# Redesigning a minibinder against PilT: what would you predict?

The target is the twitching motility protein PilT, from bacteria.

Target sequence: MRIEWGDLPLKTTRAWHIQSERESFEKVLEEVSSVKNTTNISALVEKASLKYGIPKEILMAIISVESGFNPRAYNKNKDGTEDRGLMQVNYQHNLSLMKEYGITDPEQLYDPELNIEIGARILYENYKRFGNWIMAIKAYNGLKADNWDYVRKVLSKVSEFRRSY

Starting binder, a minibinder: MSKKEAIKQMRKFLKKLIKSIIKLAIYAGYEDDKELNEILRKIKKAYKKNDFNKTMEYYIEFLSKFNEKEQ

Backbone model:
Amino acid sequence: MRIEWGDLPLKTTRAWHIQSERESFEKVLEEVSSVKNTTNISALVEKASLKYGIPKEILMAIISVESGFNPRAYNKNKDGTEDRGLMQVNYQHNLSLMKEYGITDPEQLYDPELNIEIGARILYENYKRFGNWIMAIKAYNGLKADNWDYVRKVLSKVSEFRRSY
Amino acid sequence: MSKKEAIKQMRKFLKKLIKSIIKLAIYAGYEDDKELNEILRKIKKAYKKNDFNKTMEYYIEFLSKFNEKEQ
Repeated sequence: MRIEWGDLPLKTTRAWHIQSERESFEKVLEEVSSVKNTTNISALVEKASLKYGIPKEILMAIISVESGFNPRAYNKNKDGTEDRGLMQVNYQHNLSLMKEYGITDPEQLYDPELNIEIGARILYENYKRFGNWIMAIKAYNGLKADNWDYVRKVLSKVSEFRRSY
Repeated sequence: MSKKEAIKQMRKFLKKLIKSIIKLAIYAGYEDDKELNEILRKIKKAYKKNDFNKTMEYYIEFLSKFNEKEQ
């Protein structure tokens, strides 16, 4: 068994699931697209992509990995802080941004437009800081965390989005 | 994290990704595939130059092309 970062922290058979993950993702998109919510998310991603110069597939990939396109996704972290919505924005770790956007209630982060806007803004600030998407994506999930598997997952999803559309 | 340390971590990560797609292609029987080998050449060239955005883009292209061939 190999100990390579990319494919191999996840086991050798993980690489063979690229097609299976694509099929599962397309099924989720089809289920959501029968409801106008997917059209709204796609339009909001396009808007943020144009505003910040972020490839839309990267935003879509992060949304997929973070929430599976569930605008009501919720996660409580070990430090007691909370991640909310499509891009899993953390209210408590982003207080200066919350103030800038006039957000006084963490529940406002469930709004898809606001969540995508703020998540895209965070990713944009990371890109400005590091000059490349790899570190920007890594820092989105936690710059100091041992989370290179997160980066690999996001890049895999980007490849799916570019093929599918 | 210093800029130099970030570069070291990115290179280590990307080296592992490059090795994994090489093994993936060999295992799947594509070691002589002209399209995949050309993309891999581009990946290695961009990696050597520390062009991390191009390395990423070519890696994504490799995965997309590989998945097409698996259909």

Every structure and every outcome below is computed by a model; none has been measured in an experiment.

1. Is S20P/F52N expected to increase the affinity of the binder for the target? Prediction: No; a large decrease is expected. S20, in the binder's helix 1, has no steady target contact before or after. F52, in helix 3, rests against the target's N132, and N52 loses that contact. The pose shifts, and the binder's A6 picks up the target's F130. A proline inside a helix tends to disrupt it, which may contribute, but the two replacements are not separated here. The starting design remains the current lead.

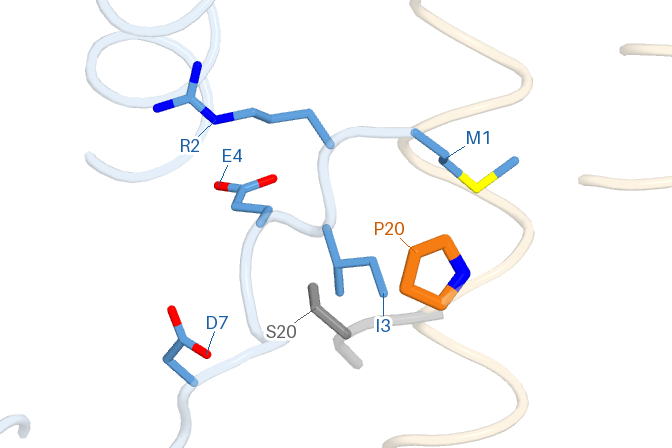
Close-up of S20P, with the old side chain in gray, the new one in orange and target residues M1, R2, I3, E4 and D7 in blue. These views use one predicted model apiece and draw its polar contacts as dashes; the discussion ignores those that don't recur across predictions.

2. Suppose Q9L were present in the starting design. Would this binder become a poorer binder of the target? Prediction: Yes, a far poorer one. Q9 sits in helix 1 and lies against the target's W148. With L9 the model no longer places the binder reliably, so no new contact can be read. Leucine is similar in size but lacks glutamine's polar amide, so the likely inference is that polarity matters here. The lead is unchanged.

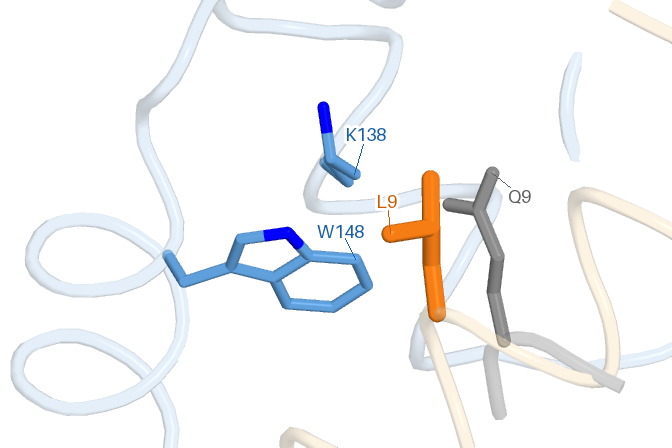
Close-up of Q9L, with target residues K138 and W148.

3. What happens to binding in the E68D variant? Prediction: It likely stays put. E68, near the end of helix 3, touches the target's R163. D68 keeps the negative charge on a shorter side chain, and only a marginal contact with R163 survives, in a slightly different pose. The inference is that this contact adds little to the predicted binding. With no gain to carry forward, the starting design stays in the lead.

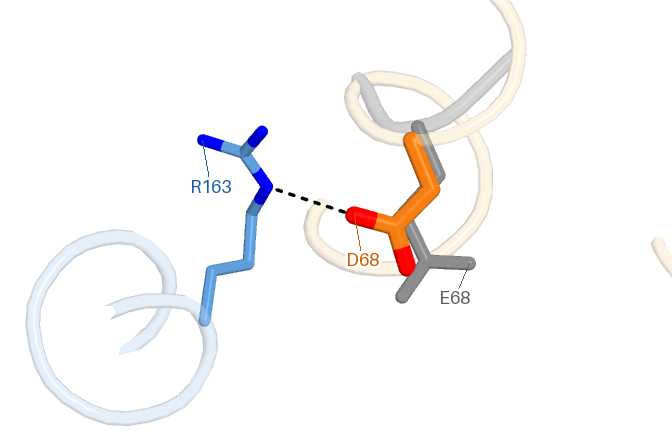
Close-up of E68D, with target residue R163.

4. What verdict would you give N53H/E68R for binding the target? Prediction: Strongly unfavourable; binding goes down a long way. In helix 3, N53 hydrogen-bonds to the target's Y127 and to the backbone of W133, and also touches N132. H53 keeps none of this. R68 loses the contact with R163, where two positive charges would now repel. The pose shifts too. The lost hydrogen bonds are a plausible cause, but the pair was tried together, so the blame stays shared. The lead is unchanged.

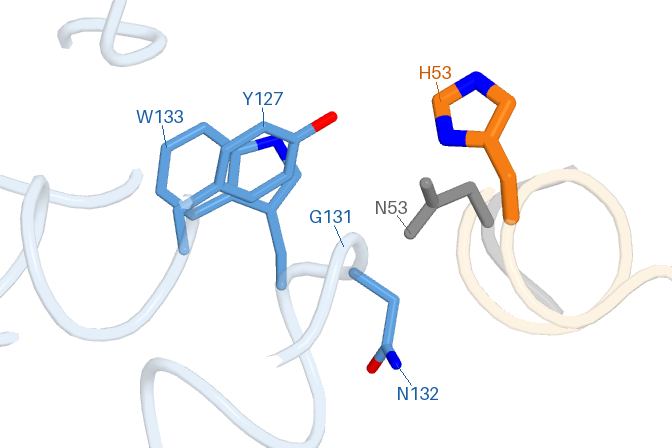
Close-up of N53H, with target residues Y127, G131, N132 and W133.

5. Rate L24F/I60R: helps, hurts, or neutral? Prediction: Hurts, and badly. L24, in helix 1, has no steady target contact. I60, in helix 3, nestles against the target's V158 and S159. The variant has no dependable pose, so the new contacts are unknown. Arginine puts a long, charged chain where a nonpolar one met V158, a likely problem, though L24F may also play a part. The current lead keeps L24 and I60.

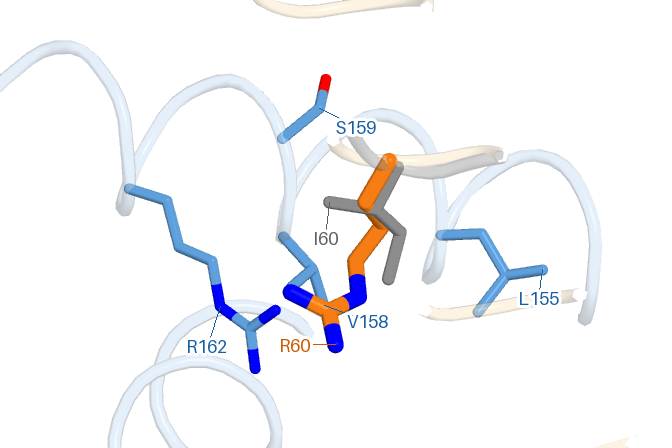
Close-up of I60R, the variant laid onto the earlier design's pose, with target residues L155, V158, S159 and R162.

6. Determine whether the I60Y/F66R variant retains, exceeds, or falls short of the binding of the current lead. Prediction: It falls far short. I60 again gives up its place beside the target's V158 and S159, this time to a larger aromatic side chain with a hydroxyl. F66, also in helix 3, has no steady target contact to lose. The model cannot settle the variant's pose. Tyrosine's bulk may not fit at position 60, but F66R could equally be responsible. The lead stands.

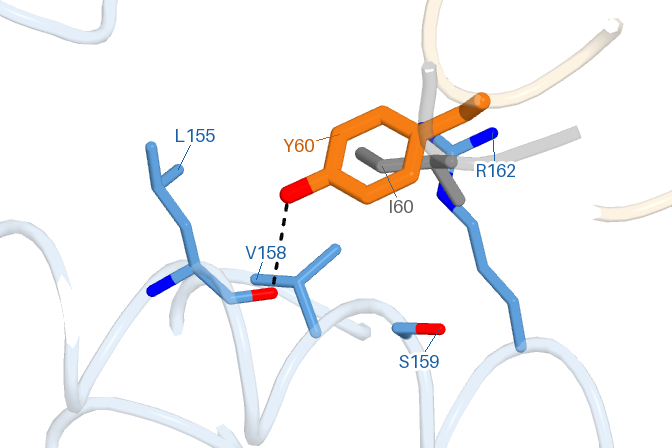
Close-up of I60Y, with target residues L155, V158, S159 and R162.

7. Is M10V/Y58F expected to increase the affinity of the binder for the target? Prediction: Yes, an increase is expected. M10, in helix 1, touches the target's N132, I134 and M135. The shorter V10 lets go of N132 but keeps the two nonpolar neighbours, I134 and M135. Y58, in helix 3, has no steady target contact, and neither does F58. The pose shifts a little. A compact nonpolar side chain appears to suit position 10, though the gain belongs to the pair. Both replacements are carried forward in the new current lead.

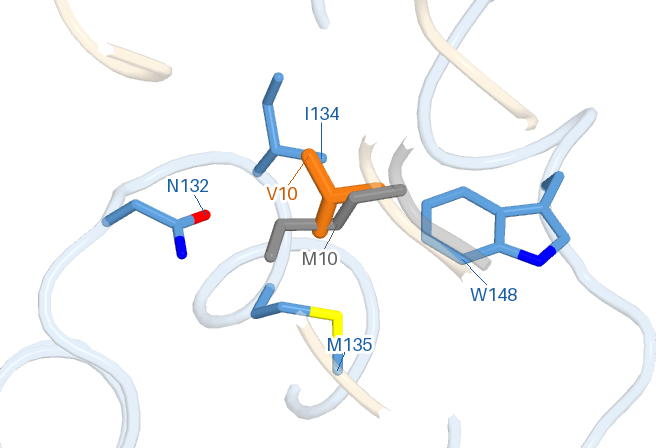
Close-up of M10V, with target residues N132, I134, M135 and W148.

8. Suppose L63F were added to the current lead. Would this binder become a poorer binder of the target? Prediction: Yes, a far poorer one. L63, in helix 3, sits against the target's S159. F63 touches S156 instead, and the neighbouring binder residue S64 loses its hydrogen bond to the backbone of S159. The larger aromatic ring probably disturbs the local fit. The lead keeps L63.

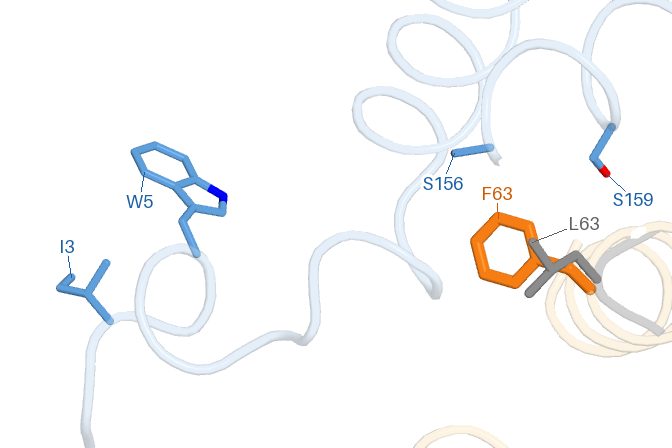
Close-up of L63F, with target residues I3, W5, S156 and S159.

9. What happens to binding in the F13Y/F66W variant? Prediction: It likely goes down, by a large margin. F13, in helix 1, reaches five target residues: I134, W148, V151, R152 and L155. Y13 adds a polar hydroxyl to a ring with mostly nonpolar neighbours, which may be costly. F66 has no steady target contact. The variant's pose is too uncertain to read, and the data do not say which replacement does the damage. Neither is carried forward.

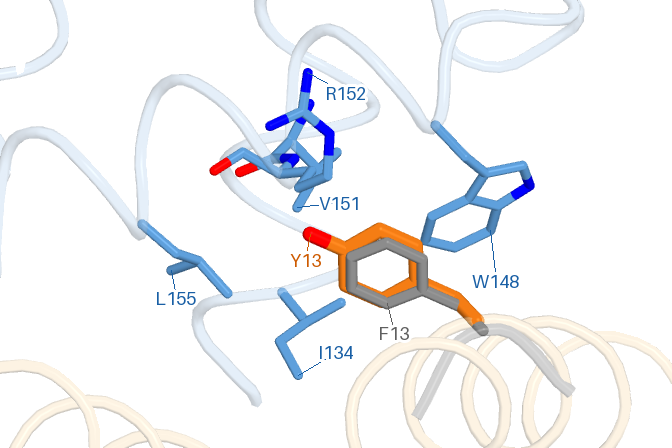
Close-up of F13Y, the variant laid onto the earlier design's pose, with target residues I134, W148, V151, R152 and L155.

10. What verdict would you give N67L for binding the target? Prediction: Unfavourable; binding goes down. N67, in helix 3, has no steady target contact. L67 gains one, with the target's R163, while the pose shifts. An extra contact is therefore no guarantee of better predicted binding. A nonpolar leucine is a poor chemical match for a charged arginine, which may be why this one does not pay. N67 stays in the lead.

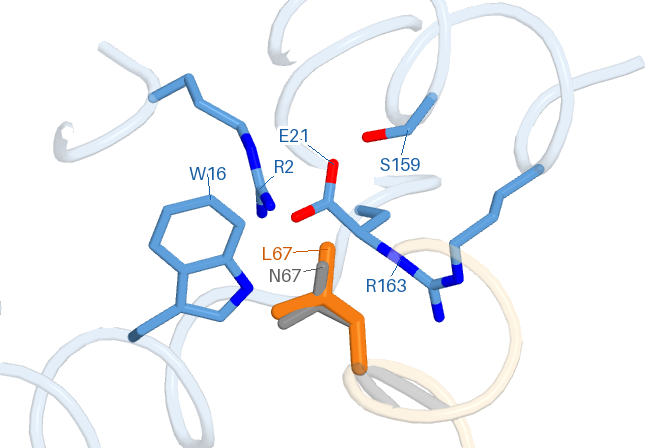
Close-up of N67L, the old binder laid onto the new pose, with target residues R2, W16, E21, S159 and R163.

11. Rate V10Y: helps, hurts, or neutral? Prediction: Hurts, and severely. V10, carried in the current lead, lies against the target's I134 and M135. With Y10 the model finds no trustworthy placement for the binder. Tyrosine is much larger than valine and brings a polar hydroxyl; either feature could be unwelcome beside these nonpolar residues. The lead keeps V10.

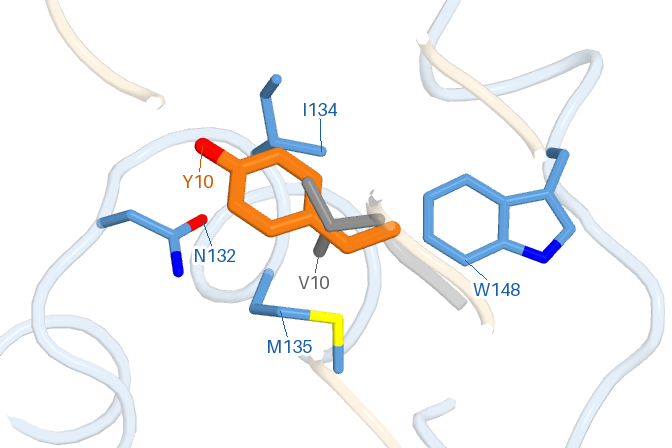
Close-up of V10Y, the variant laid onto the earlier design's pose, with target residues N132, I134, M135 and W148.

12. Determine whether the Y59F variant retains, exceeds, or falls short of the binding of the current lead. Prediction: It falls far short. Y59, in helix 3, touches the target's L155. F59 has no steady target contact, and the pose shifts. The replacement removes only a hydroxyl, so that group seems to matter, yet no hydrogen bond from Y59 to the target was seen. The contacts leave the size of the loss unexplained. Y59 stays.

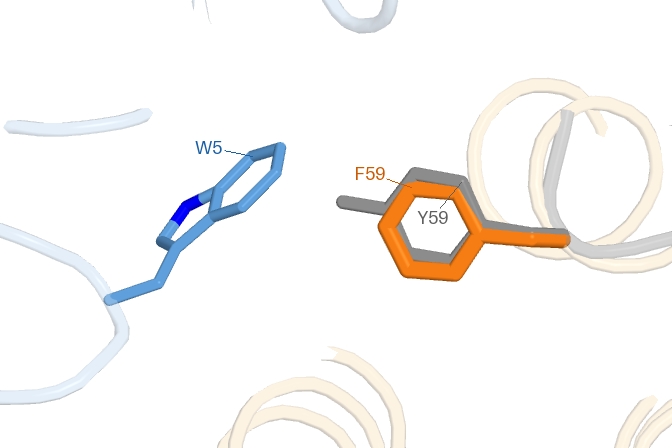
Close-up of Y59F, the old binder laid onto the new pose, with target residue W5.

13. Is I60Q/L63S expected to increase the affinity of the binder for the target? Prediction: No; a large decrease is expected. In the lead, I60 meets the target's V158 and S159, and L63 meets S159. Both nonpolar side chains become polar, and L63S is also much smaller. No confident placement emerges for the variant. Loss of nonpolar contact surface is a reasonable inference, shared between the two positions. The lead is unchanged.

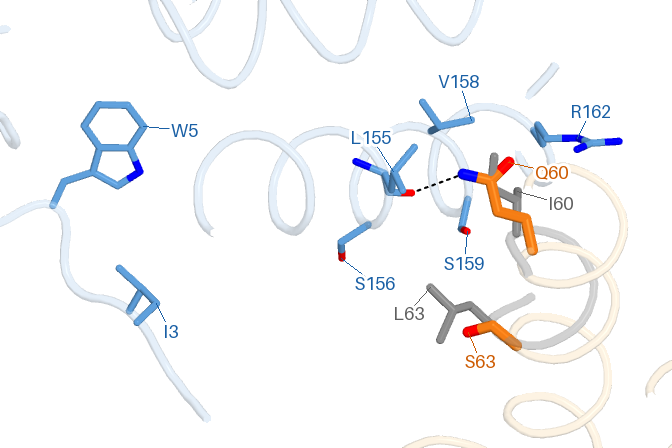
Close-up of I60Q/L63S, with target residues I3, W5, L155, S156, V158, S159 and R162.

14. Suppose L14K/F52L were present. Would this binder become a poorer binder of the target? Prediction: Yes, a far poorer one. L14, in helix 1, sits against the target's I134, and F52, in helix 3, against N132. The variant's pose cannot be relied on. Placing lysine's charge beside nonpolar I134 is a likely penalty, but F52L also removes an aromatic ring, and the two effects cannot be told apart. Both original residues stay.

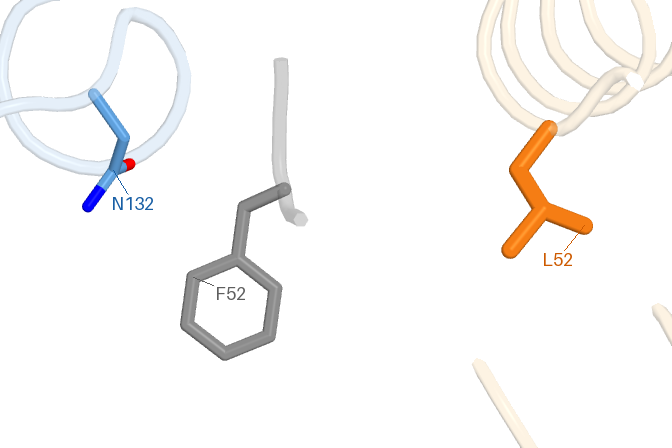
Close-up of F52L, the variant laid onto the earlier design's pose, with target residue N132.

15. What happens to binding in the E57R variant? Prediction: It likely stays put. E57, in helix 3, forms a salt bridge with the target's R162. R57 reverses the charge, and only a slight contact with R162 is left. Two positive charges should repel, so a flat result suggests that this salt bridge contributes little to the predicted binding. The replacement is not carried forward.

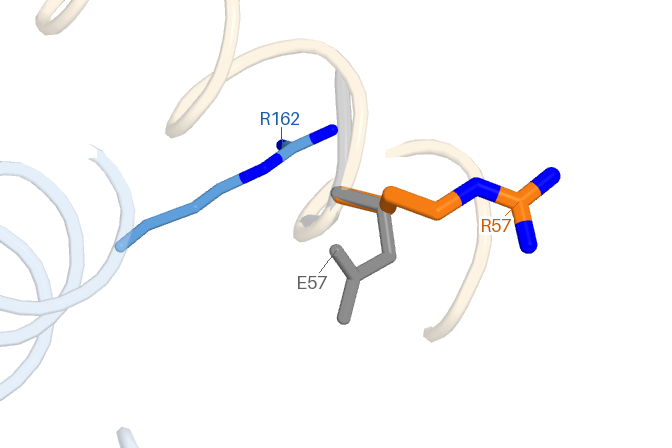
Close-up of E57R, with target residue R162.

16. What verdict would you give N53G for binding the target? Prediction: Strongly unfavourable; binding goes down a long way. N53 again loses its hydrogen bonds to the target's Y127 and to the backbone of W133, along with its contact with N132. The binder's F52 loses N132 as well. Glycine has no side chain to replace asparagine's polar group, which probably explains much of the drop. The lead keeps N53.

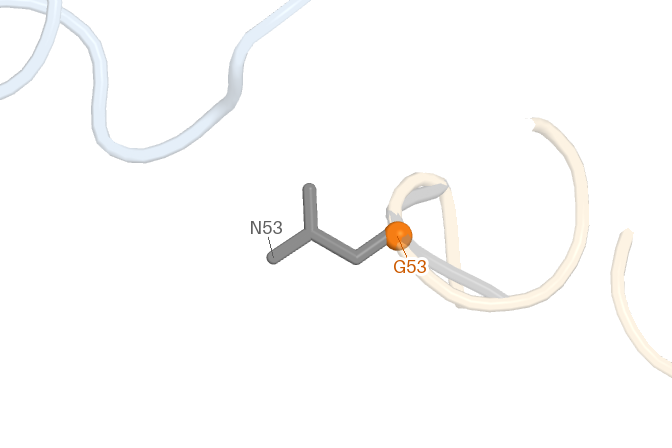
Close-up of N53G, the old binder laid onto the new pose, with no target residue close enough to be drawn.

17. Rate M56W: helps, hurts, or neutral? Prediction: Hurts, and badly. M56, in helix 3, touches the target's W133, I134 and L155. W56 keeps L155 and gains hydrogen bonds to its backbone and to S159, but loses W133 and I134. As the pose shifts, the binder's L17 loses R152, N53 loses its bond to Y127 and Y59 loses L155. Tryptophan's bulk probably costs more than its new bonds return. M56 stays.

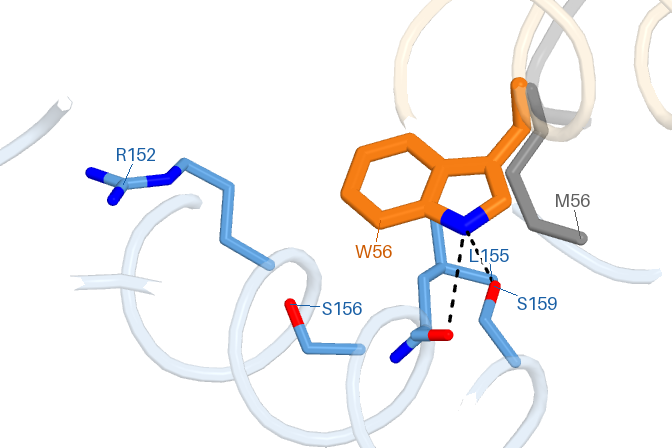
Close-up of M56W, the old binder laid onto the new pose, with target residues R152, L155, S156 and S159.

18. Determine whether the Y27D variant retains, exceeds, or falls short of the binding of the current lead. Prediction: It exceeds it. Y27, in helix 1, has no steady target contact, and neither does D27. An aromatic side chain gives way to a smaller, negatively charged one, but the contacts do not explain the gain. D27 is carried forward, joining V10 and F58 in the lead.

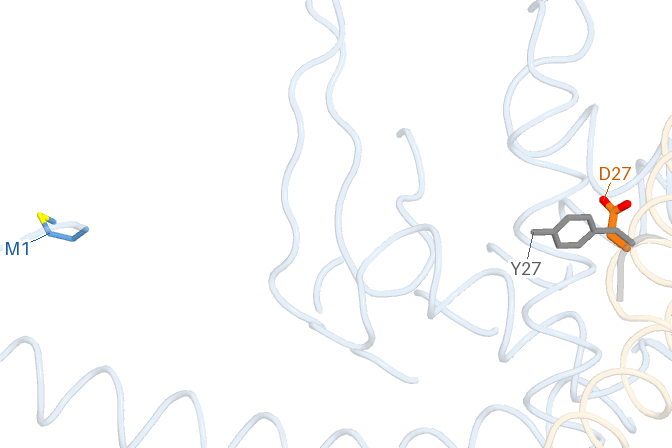
Close-up of Y27D, with target residue M1.

The overall best is the design carrying M10V, Y58F and Y27D, predicted to bind far better than the starting design.

Final binder: MSKKEAIKQVRKFLKKLIKSIIKLAIDAGYEDDKELNEILRKIKKAYKKNDFNKTMEFYIEFLSKFNEKEQ

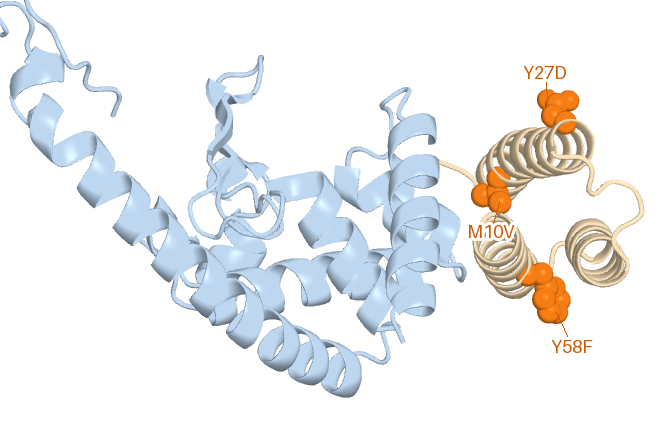
The whole final complex, with the target in pale blue, the binder in pale orange and the side chains that differ from the start as orange spheres.

What does this target want from a binder? The predictions favor two helices that bring mostly nonpolar side chains to the target, with a few polar groups in particular places. In helix 1, keep position 10 compact and nonpolar: valine did well alongside Y58F, while tyrosine alone did badly. Keep glutamine at 9, beside the target's W148. Phenylalanine at 13 and leucine at 14 look worth keeping, although their replacements were tested only in pairs.

In helix 3, N53 is the clearest polar anchor, bonding to the target's Y127 and the backbone of W133. Keep methionine at 56, tyrosine at 59 and leucine at 63; larger aromatics at 56 and 63 fared badly. Isoleucine at 60 and phenylalanine at 52 are also favored, with the doubt that comes from paired replacements.

The charged contacts of E57 and E68 with the target's arginines look more negotiable. Avoid adding bulk or charge to the nonpolar contact surface, and do not assume that a new contact is a gain, as N67L and M56W show. Positions away from the target can still matter, as Y27D suggests, even when the contacts offer no reason.